The target is a macro domain-containing protein from Bacillaceae.

Target sequence: MIKIVEGNILNTDKNIIGHQVNCIGVMGAGLAKQIKNKYPIAFEQYKGLVDSHIEKRKLLGKHQIVIVDKNKYVSNLFGQESIGTQKQQTDYLALSESLNRLSSMAKSLNLSVALPHGIGCGLAGGDWEIVYDLIDSAFKDYEVTLVKFIQ

Starting minibinder sequence: MKEDDKKNPTIDEVIQIYMNILIDGSAGQEEFDKAMKALKVFLEKNSEEELSKLTSKEVKEMLESKLDKNLKN

Predicted starting complex, target first:
Amino acid sequence: MIKIVEGNILNTDKNIIGHQVNCIGVMGAGLAKQIKNKYPIAFEQYKGLVDSHIEKRKLLGKHQIVIVDKNKYVSNLFGQESIGTQKQQTDYLALSESLNRLSSMAKSLNLSVALPHGIGCGLAGGDWEIVYDLIDSAFKDYEVTLVKFIQ
Amino acid sequence: MKEDDKKNPTIDEVIQIYMNILIDGSAGQEEFDKAMKALKVFLEKNSEEELSKLTSKEVKEMLESKLDKNLKN
Repeated sequence: MIKIVEGNILNTDKNIIGHQVNCIGVMGAGLAKQIKNKYPIAFEQYKGLVDSHIEKRKLLGKHQIVIVDKNKYVSNLFGQESIGTQKQQTDYLALSESLNRLSSMAKSLNLSVALPHGIGCGLAGGDWEIVYDLIDSAFKDYEVTLVKFIQ
Repeated sequence: MKEDDKKNPTIDEVIQIYMNILIDGSAGQEEFDKAMKALKVFLEKNSEEELSKLTSKEVKEMLESKLDKNLKN
């Protein structure tokens, strides 16, 4: 069940901040850069995972959880293979698979989840109507909060 | 000092250890859901006080043993 709030996701009181990552090992723009700056360990463990894989595209669909504070985690959702310099493609199957893992883990452990409103859609070029339906499907029986950024 | 030798992993660290094991081993969503149920049971049976007596390596070995049984079935 999707709940939408306005704010800055980095200030959420939810246990898990989820965001889409690439398989190249870069957090260079948007929310990913902000997460790297606020929680360097979230980037360090993500980069370590990417560097440990010879076939980096095999990370597509995976879900990595990183402790960033007591009862607070960053969830790295491998929803894209590459960095988009063209009209980019969120890999909808990969994002769906990673969201399903996140939802299953969060529900089993009773952890609250925040995702950025528009996840996978800005620089990654996904269609929000499609991605919204992926989130709604993954969280049909567990709450997820979408944080719509405001200044 | 290696992360495996860390004494007294927190509950958050146990969760992260287990999830790191699953990154390379997940077959499909159904098997992942079984693995999540197994983690929940593990955390219910092993209080924070009981985990405080173990190293991260010992916890990892316990979790790997439980996961192998569940994923092979």

All structures here are computed, and every effect on binding is a judgment drawn from the predicted interface, not a measurement.

What happens if the binder changes N to G at position 8? The modelled interaction gets stronger, and this candidate becomes the running best. Neither residue makes steady contact with the target from this loop, so the contacts do not explain the gain.

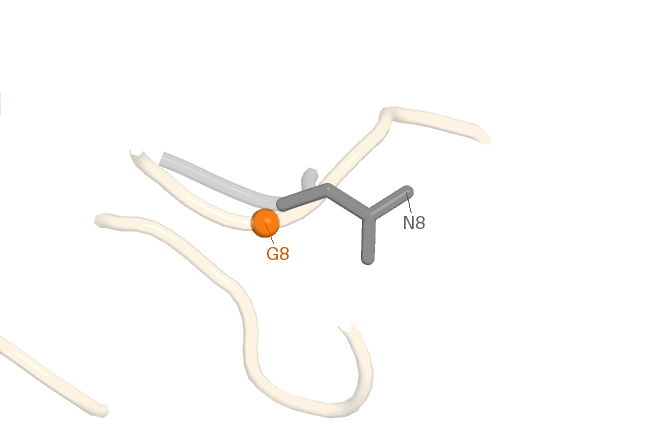
N to G at binder position 8, with no target residue near enough to draw; close-ups show old side chains in gray, new ones in orange and target residues in blue. Throughout, dashed lines are the polar contacts of just the one model drawn; the description keeps to bonds found in a majority of the models.

How about D to M at position 12, in the first helix? It is predicted to be neutral and is not kept. D12 hydrogen-bonds to the target's Y73 and N71 backbone and rests against I67 and Y73. M12 lies along I67, N71, K72 and Y73, bonding to Y73 through its own backbone. Wider packing seems to offset the lost polar bonds.

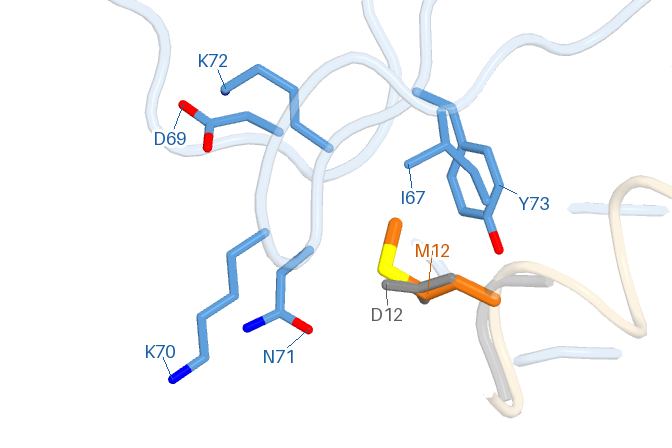
D to M at position 12, beside target I67, N71, K72 and Y73.

What does M to A at position 36 do? This candidate comes out behind in the prediction. From the second helix, M36 reaches the target's S104 and M105, whereas alanine only grazes them. The binder's F32 picks up contact with M105, but apparently cannot make up for the lost packing.

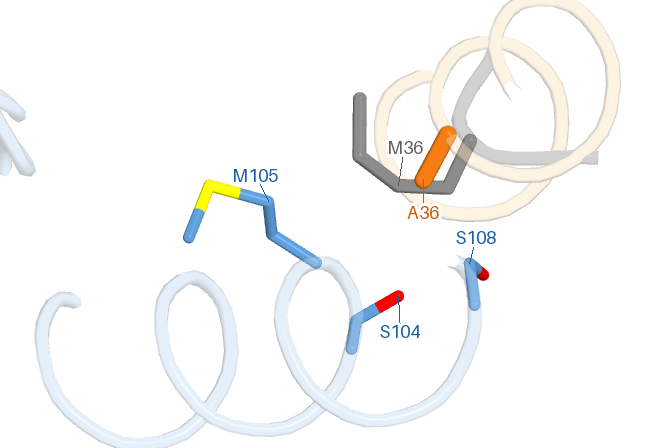
M to A at position 36, facing target S104, M105 and S108.

What if we combine E to N at position 13, I to T at 15 and A to N at 27? Together they are expected to reduce affinity. N13 nearly loses the target's I67, T15 offers L109 a smaller, more polar partner, and N27 keeps the backbone bond to R101. The binder's D24 also loses its hydrogen bond to target H53. Poorer hydrophobic contact is a plausible cause, though no mutation is isolated.

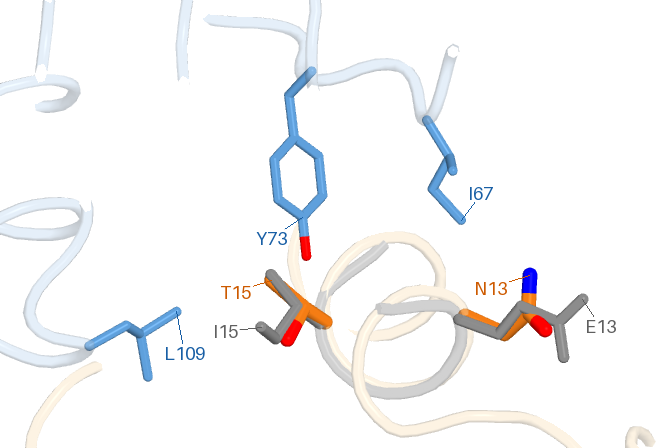
I to T at position 15 and E to N at 13, near target I67, Y73 and L109.

And M to N at position 19, with D to H at 24 and F to H at 32? The result is a poorer predicted binder. N19 stays against the target's I65 and M105 and adds hydrogen bonds to the backbone of H63 and I65. However, H24 forfeits the bond to H53, and H32 keeps R101 but loses S104. New hydrogen bonds need not mean a net gain.

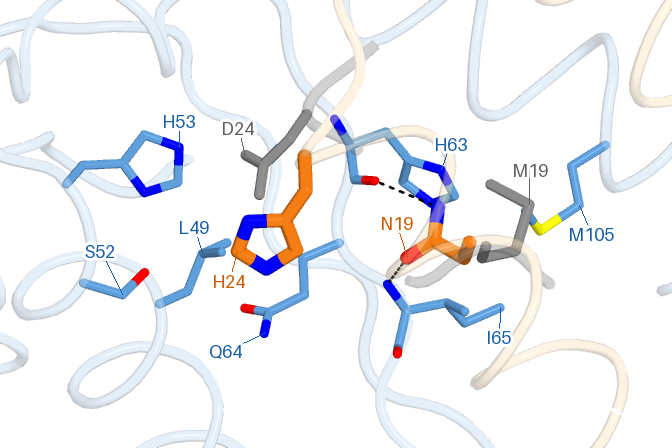
M to N at position 19 and D to H at 24, with target H53, H63, I65 and M105.

What follows from M to D at position 19, A to Q at 27 and F to D at 32? The modelled interaction gets much weaker. D19 bonds to the backbone of target I65 and D32 forms a salt bridge with R101, while position 27 loses its backbone bond to R101. Placing a charge against the hydrophobic I65 and M105 is probably costly, as may be giving up the aromatic ring.

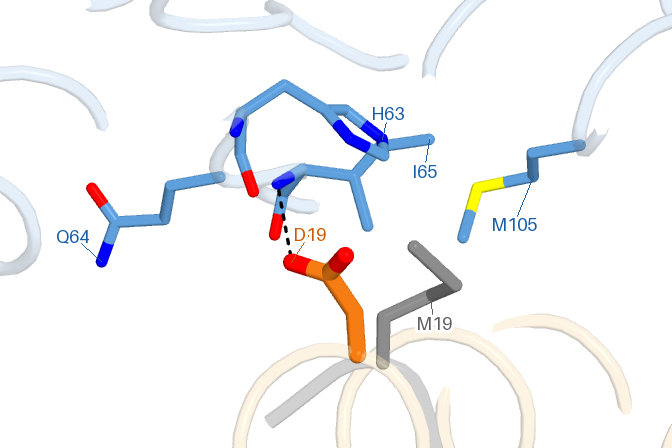
M to D at position 19, against target H63, Q64, I65 and M105.

Does Q to N at position 16 matter? It is predicted to be deleterious. Both side chains touch the target's I67, but only glutamine hydrogen-bonds to its backbone. Asparagine, a carbon shorter, presumably cannot reach that strand. The binder's E13 slips off I67 too.

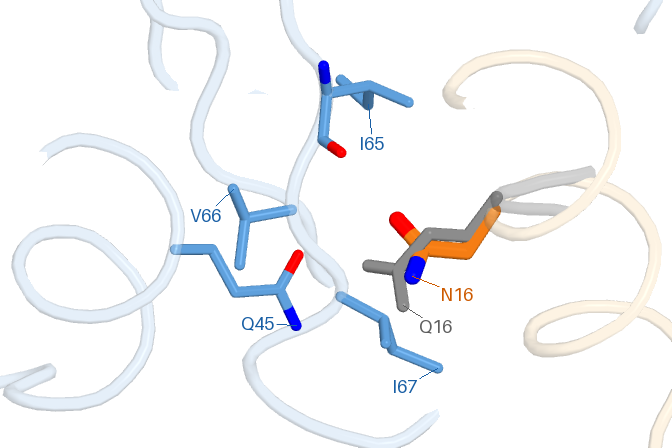
Q to N at position 16, alongside target I65, V66 and I67.

What about G to T at position 28, F to Y at 32 and K to P at 40? Predicted binding is essentially unchanged, so the running best stands. T28, like glycine, only brushes the target's R101, and P40 settles against S108. Y32 preserves the ring's contacts with R101 and S104 and adds a hydrogen bond to H63, without evident profit for the set.

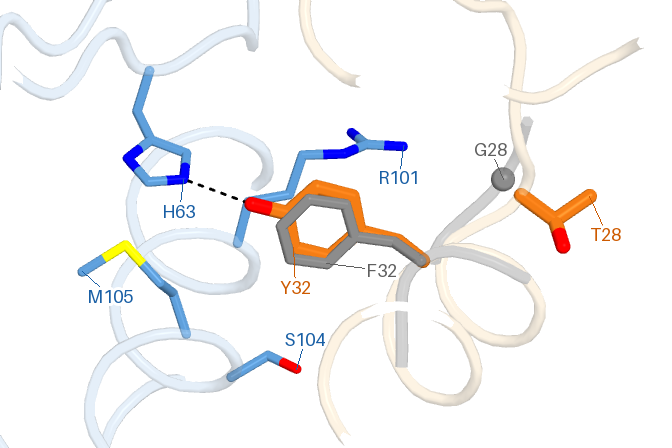
F to Y at position 32 and G to T at 28, near target H63, R101 and S104.

How does I to R at position 15 fare? It falls far behind in the prediction. Isoleucine sits against the target's L109, while arginine abandons it and hydrogen-bonds to Y73. Some contacts form elsewhere, but the binder's D12 loses its bond to target N71 and E13 leaves I67. A long, charged side chain seems to disrupt this hydrophobic patch.

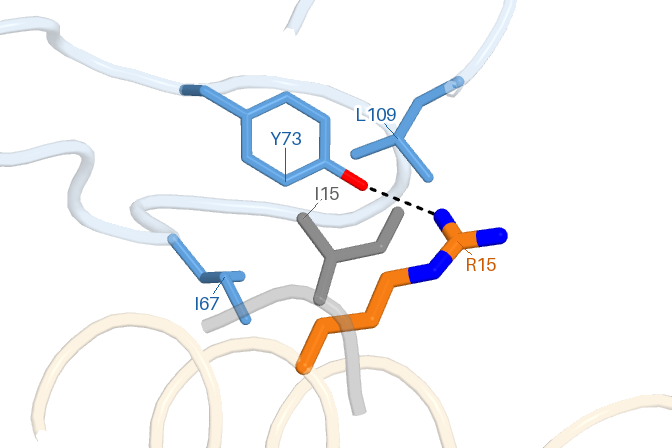
I to R at position 15, with target I67, Y73 and L109.

Suppose we make E to S at position 13, I to F at 15, I to Q at 23 and F to G at 32? This is a far poorer predicted binder, with no reliable placement on the target. The original residues cover the target's I67, L109, L49 and R101, so much of the interface changes at once, and we cannot apportion the loss.

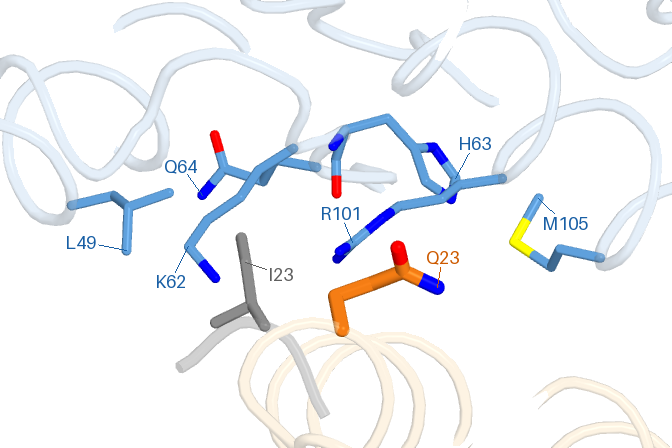
I to Q at position 23, with target L49, K62, H63 and Q64.

What of I to Q at position 23, Q to H at 29, F to E at 32 and L to A at 39? The combination is expected to reduce affinity sharply, and its bound position is again uncertain. In the running best, I23 meets the target's L49, K62 and Q64, Q29 meets N100, F32 meets R101 and S104, and L39 meets L109. Stripping away so much hydrophobic surface is a likely cause.

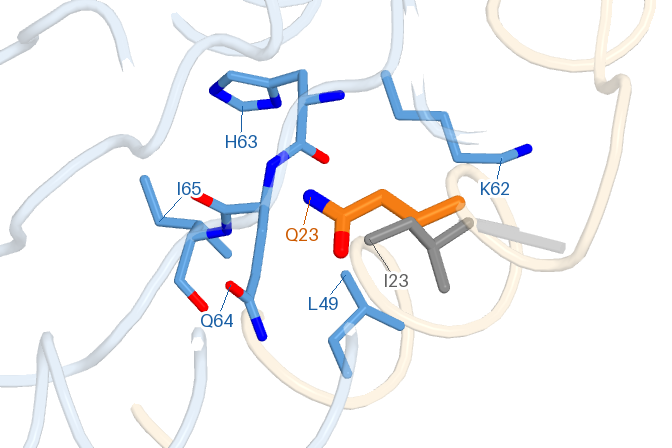
I to Q at position 23, laid onto the earlier design's pose near target L49, K62 and Q64.

Where do Q to A at position 29, F to Y at 32 and M to A at 36 leave us? Far behind in the prediction, without a trustworthy binding arrangement. The original residues line the target helix from N100 to M105. Since Y32 appears in a neutral candidate, shortening both its flanking contact residues is the likelier problem, though that is an inference.

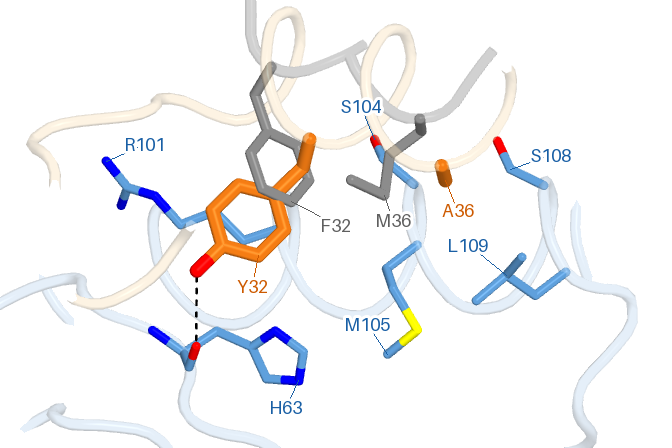
F to Y at position 32 and M to A at 36, facing target R101, S104 and M105.

What happens with D to S at position 12, M to L at 19 and D to S at 24? They are predicted to be strongly deleterious. S12 keeps its hydrogen bond to the target's Y73 but not to N71, and S24 lets go of H53. L19 touches I65 and M105 as methionine does. The lost bonds may contribute, but hardly explain so large a drop.

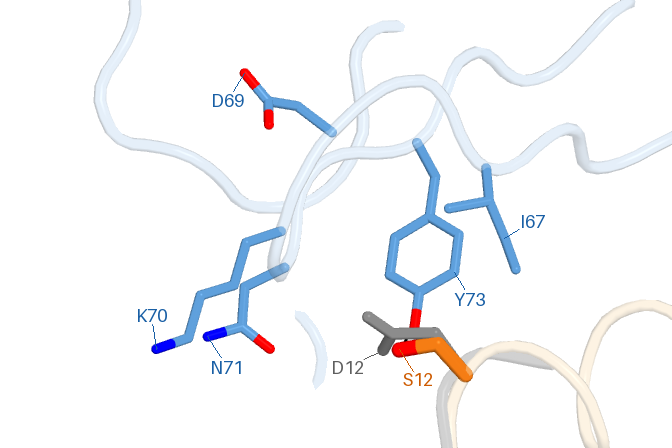
D to S at position 12, near target I67, N71 and Y73.

What if D to M at position 12 comes with S to D at 26 and N to V at 70? This candidate comes out ahead in the prediction and becomes the running best. M12 again spreads over the target's I67, N71, K72 and Y73, and the binder's G25 gains a backbone hydrogen bond to target K62. Neither D26 nor V70 touches the target steadily. Since M12 alone is neutral, they may help indirectly.

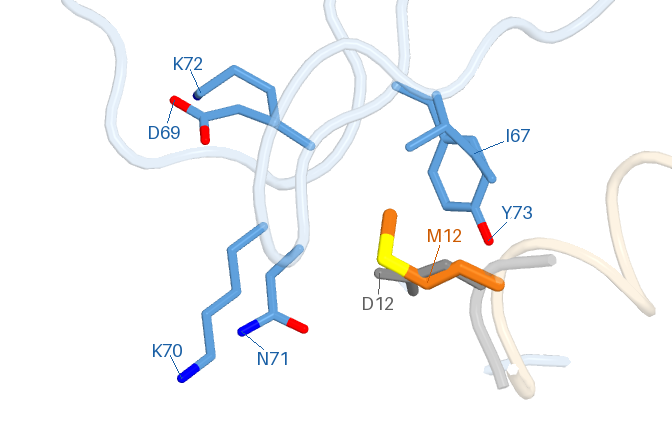
D to M at position 12, along target I67 and D69 through Y73.

How about N to Q at position 20, I to V at 23 and F to Y at 32? The predicted effect is neutral, and none is kept. Q20 loses a faint contact with the target's Q64. V23 holds on to L49 and K62 but no longer reaches H63 or Q64. Y32 again bonds to H63, while the binder's Q29 loses a bond to target R101. Gains and losses may cancel.

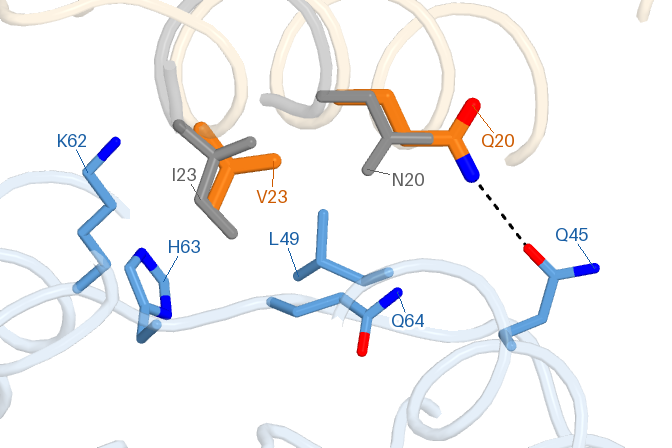
I to V at position 23 and N to Q at 20, near target L49, K62 and Q64.

And M to G at position 19, A to V at 27, Q to L at 29 and M to A at 36? Together they are expected to enhance affinity, giving a new running best. G19 only skims the target's I65 and M105, and A36 touches S104 instead of M105. V27 keeps the backbone bond to R101, while L29 rests on N100 but cannot bond to R101 through its side chain.

Elsewhere, backbone bonds to target K62 disappear, but the binder's M12 gains K70 and I15 gains I65 and Y73. Removing both methionines may let the helices settle differently against the target. That could explain why A36, unfavorable alone, is acceptable here, but no single mutation can take the credit.

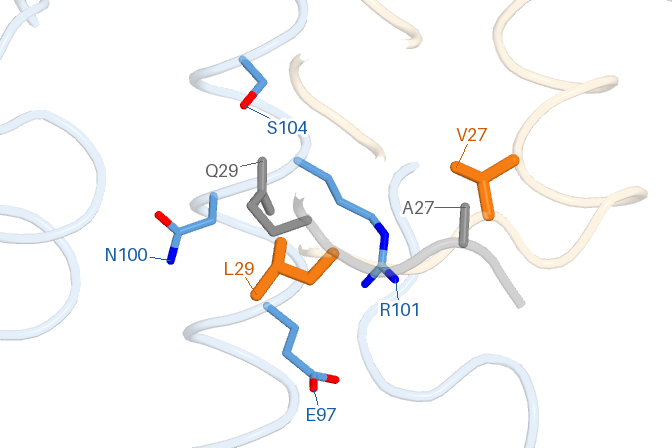
Q to L at position 29 and A to V at 27, beside target E97, N100, R101 and S104.

Does A to G at position 35 change anything? The modelled interaction stays about level, and the mutation is not kept. Neither residue contacts the target steadily. The binder's L29 gains target E97 and R101 and its K40 gains S108, while A36 loses S104, suggesting a small shift of the second helix.

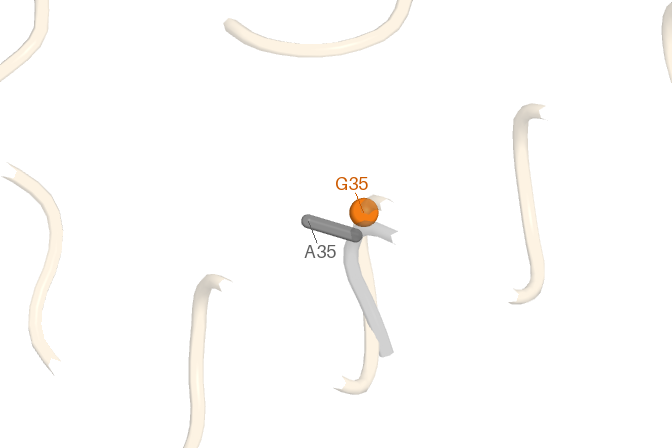
A to G at position 35, with no target residue near enough to draw.

The best design overall therefore carries G8, M12, G19, D26, V27, L29, A36 and V70. It is a far better predicted binder than the start, with a confidently modelled interface in which D26 forms a salt bridge with the target's K62.

Final sequence: MKEDDKKGPTIMEVIQIYGNILIDGDVGLEEFDKAAKALKVFLEKNSEEELSKLTSKEVKEMLESKLDKVLKN

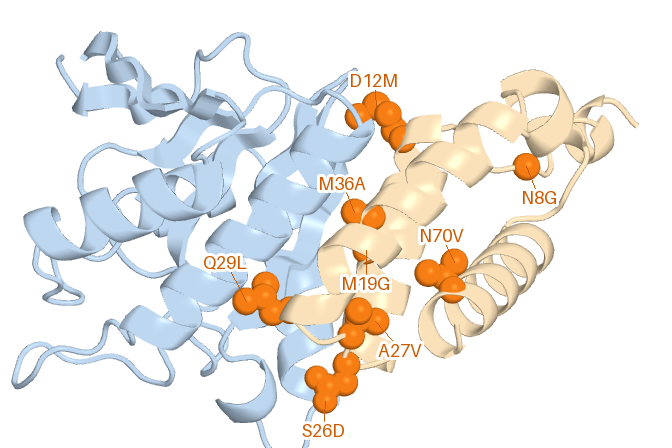
The final complex, with the target pale blue, the binder pale orange and side chains that differ from the start as orange spheres.

So what does this target want? The predictions favor a binder that covers both its strands, around I65, I67 and Y73, and its helix from N100 to L109. The clearest requirements are a hydrophobic residue at binder position 15, facing L109, and glutamine at 16 to reach the backbone of I67. Better designs also keep isoleucine or valine at 23 against L49, an aromatic ring at 32 against R101 and S104, and leucine at 39 against L109, although these are only varied in groups. Position 12 accepts aspartate or methionine.

Small residues at 19 and 36 are favored in combination with V27 and L29. The predictions argue against trimming 36 alone, shortening 16, putting charge at 15 and probably 19 or 32, and trading hydrophobic packing for extra hydrogen bonds.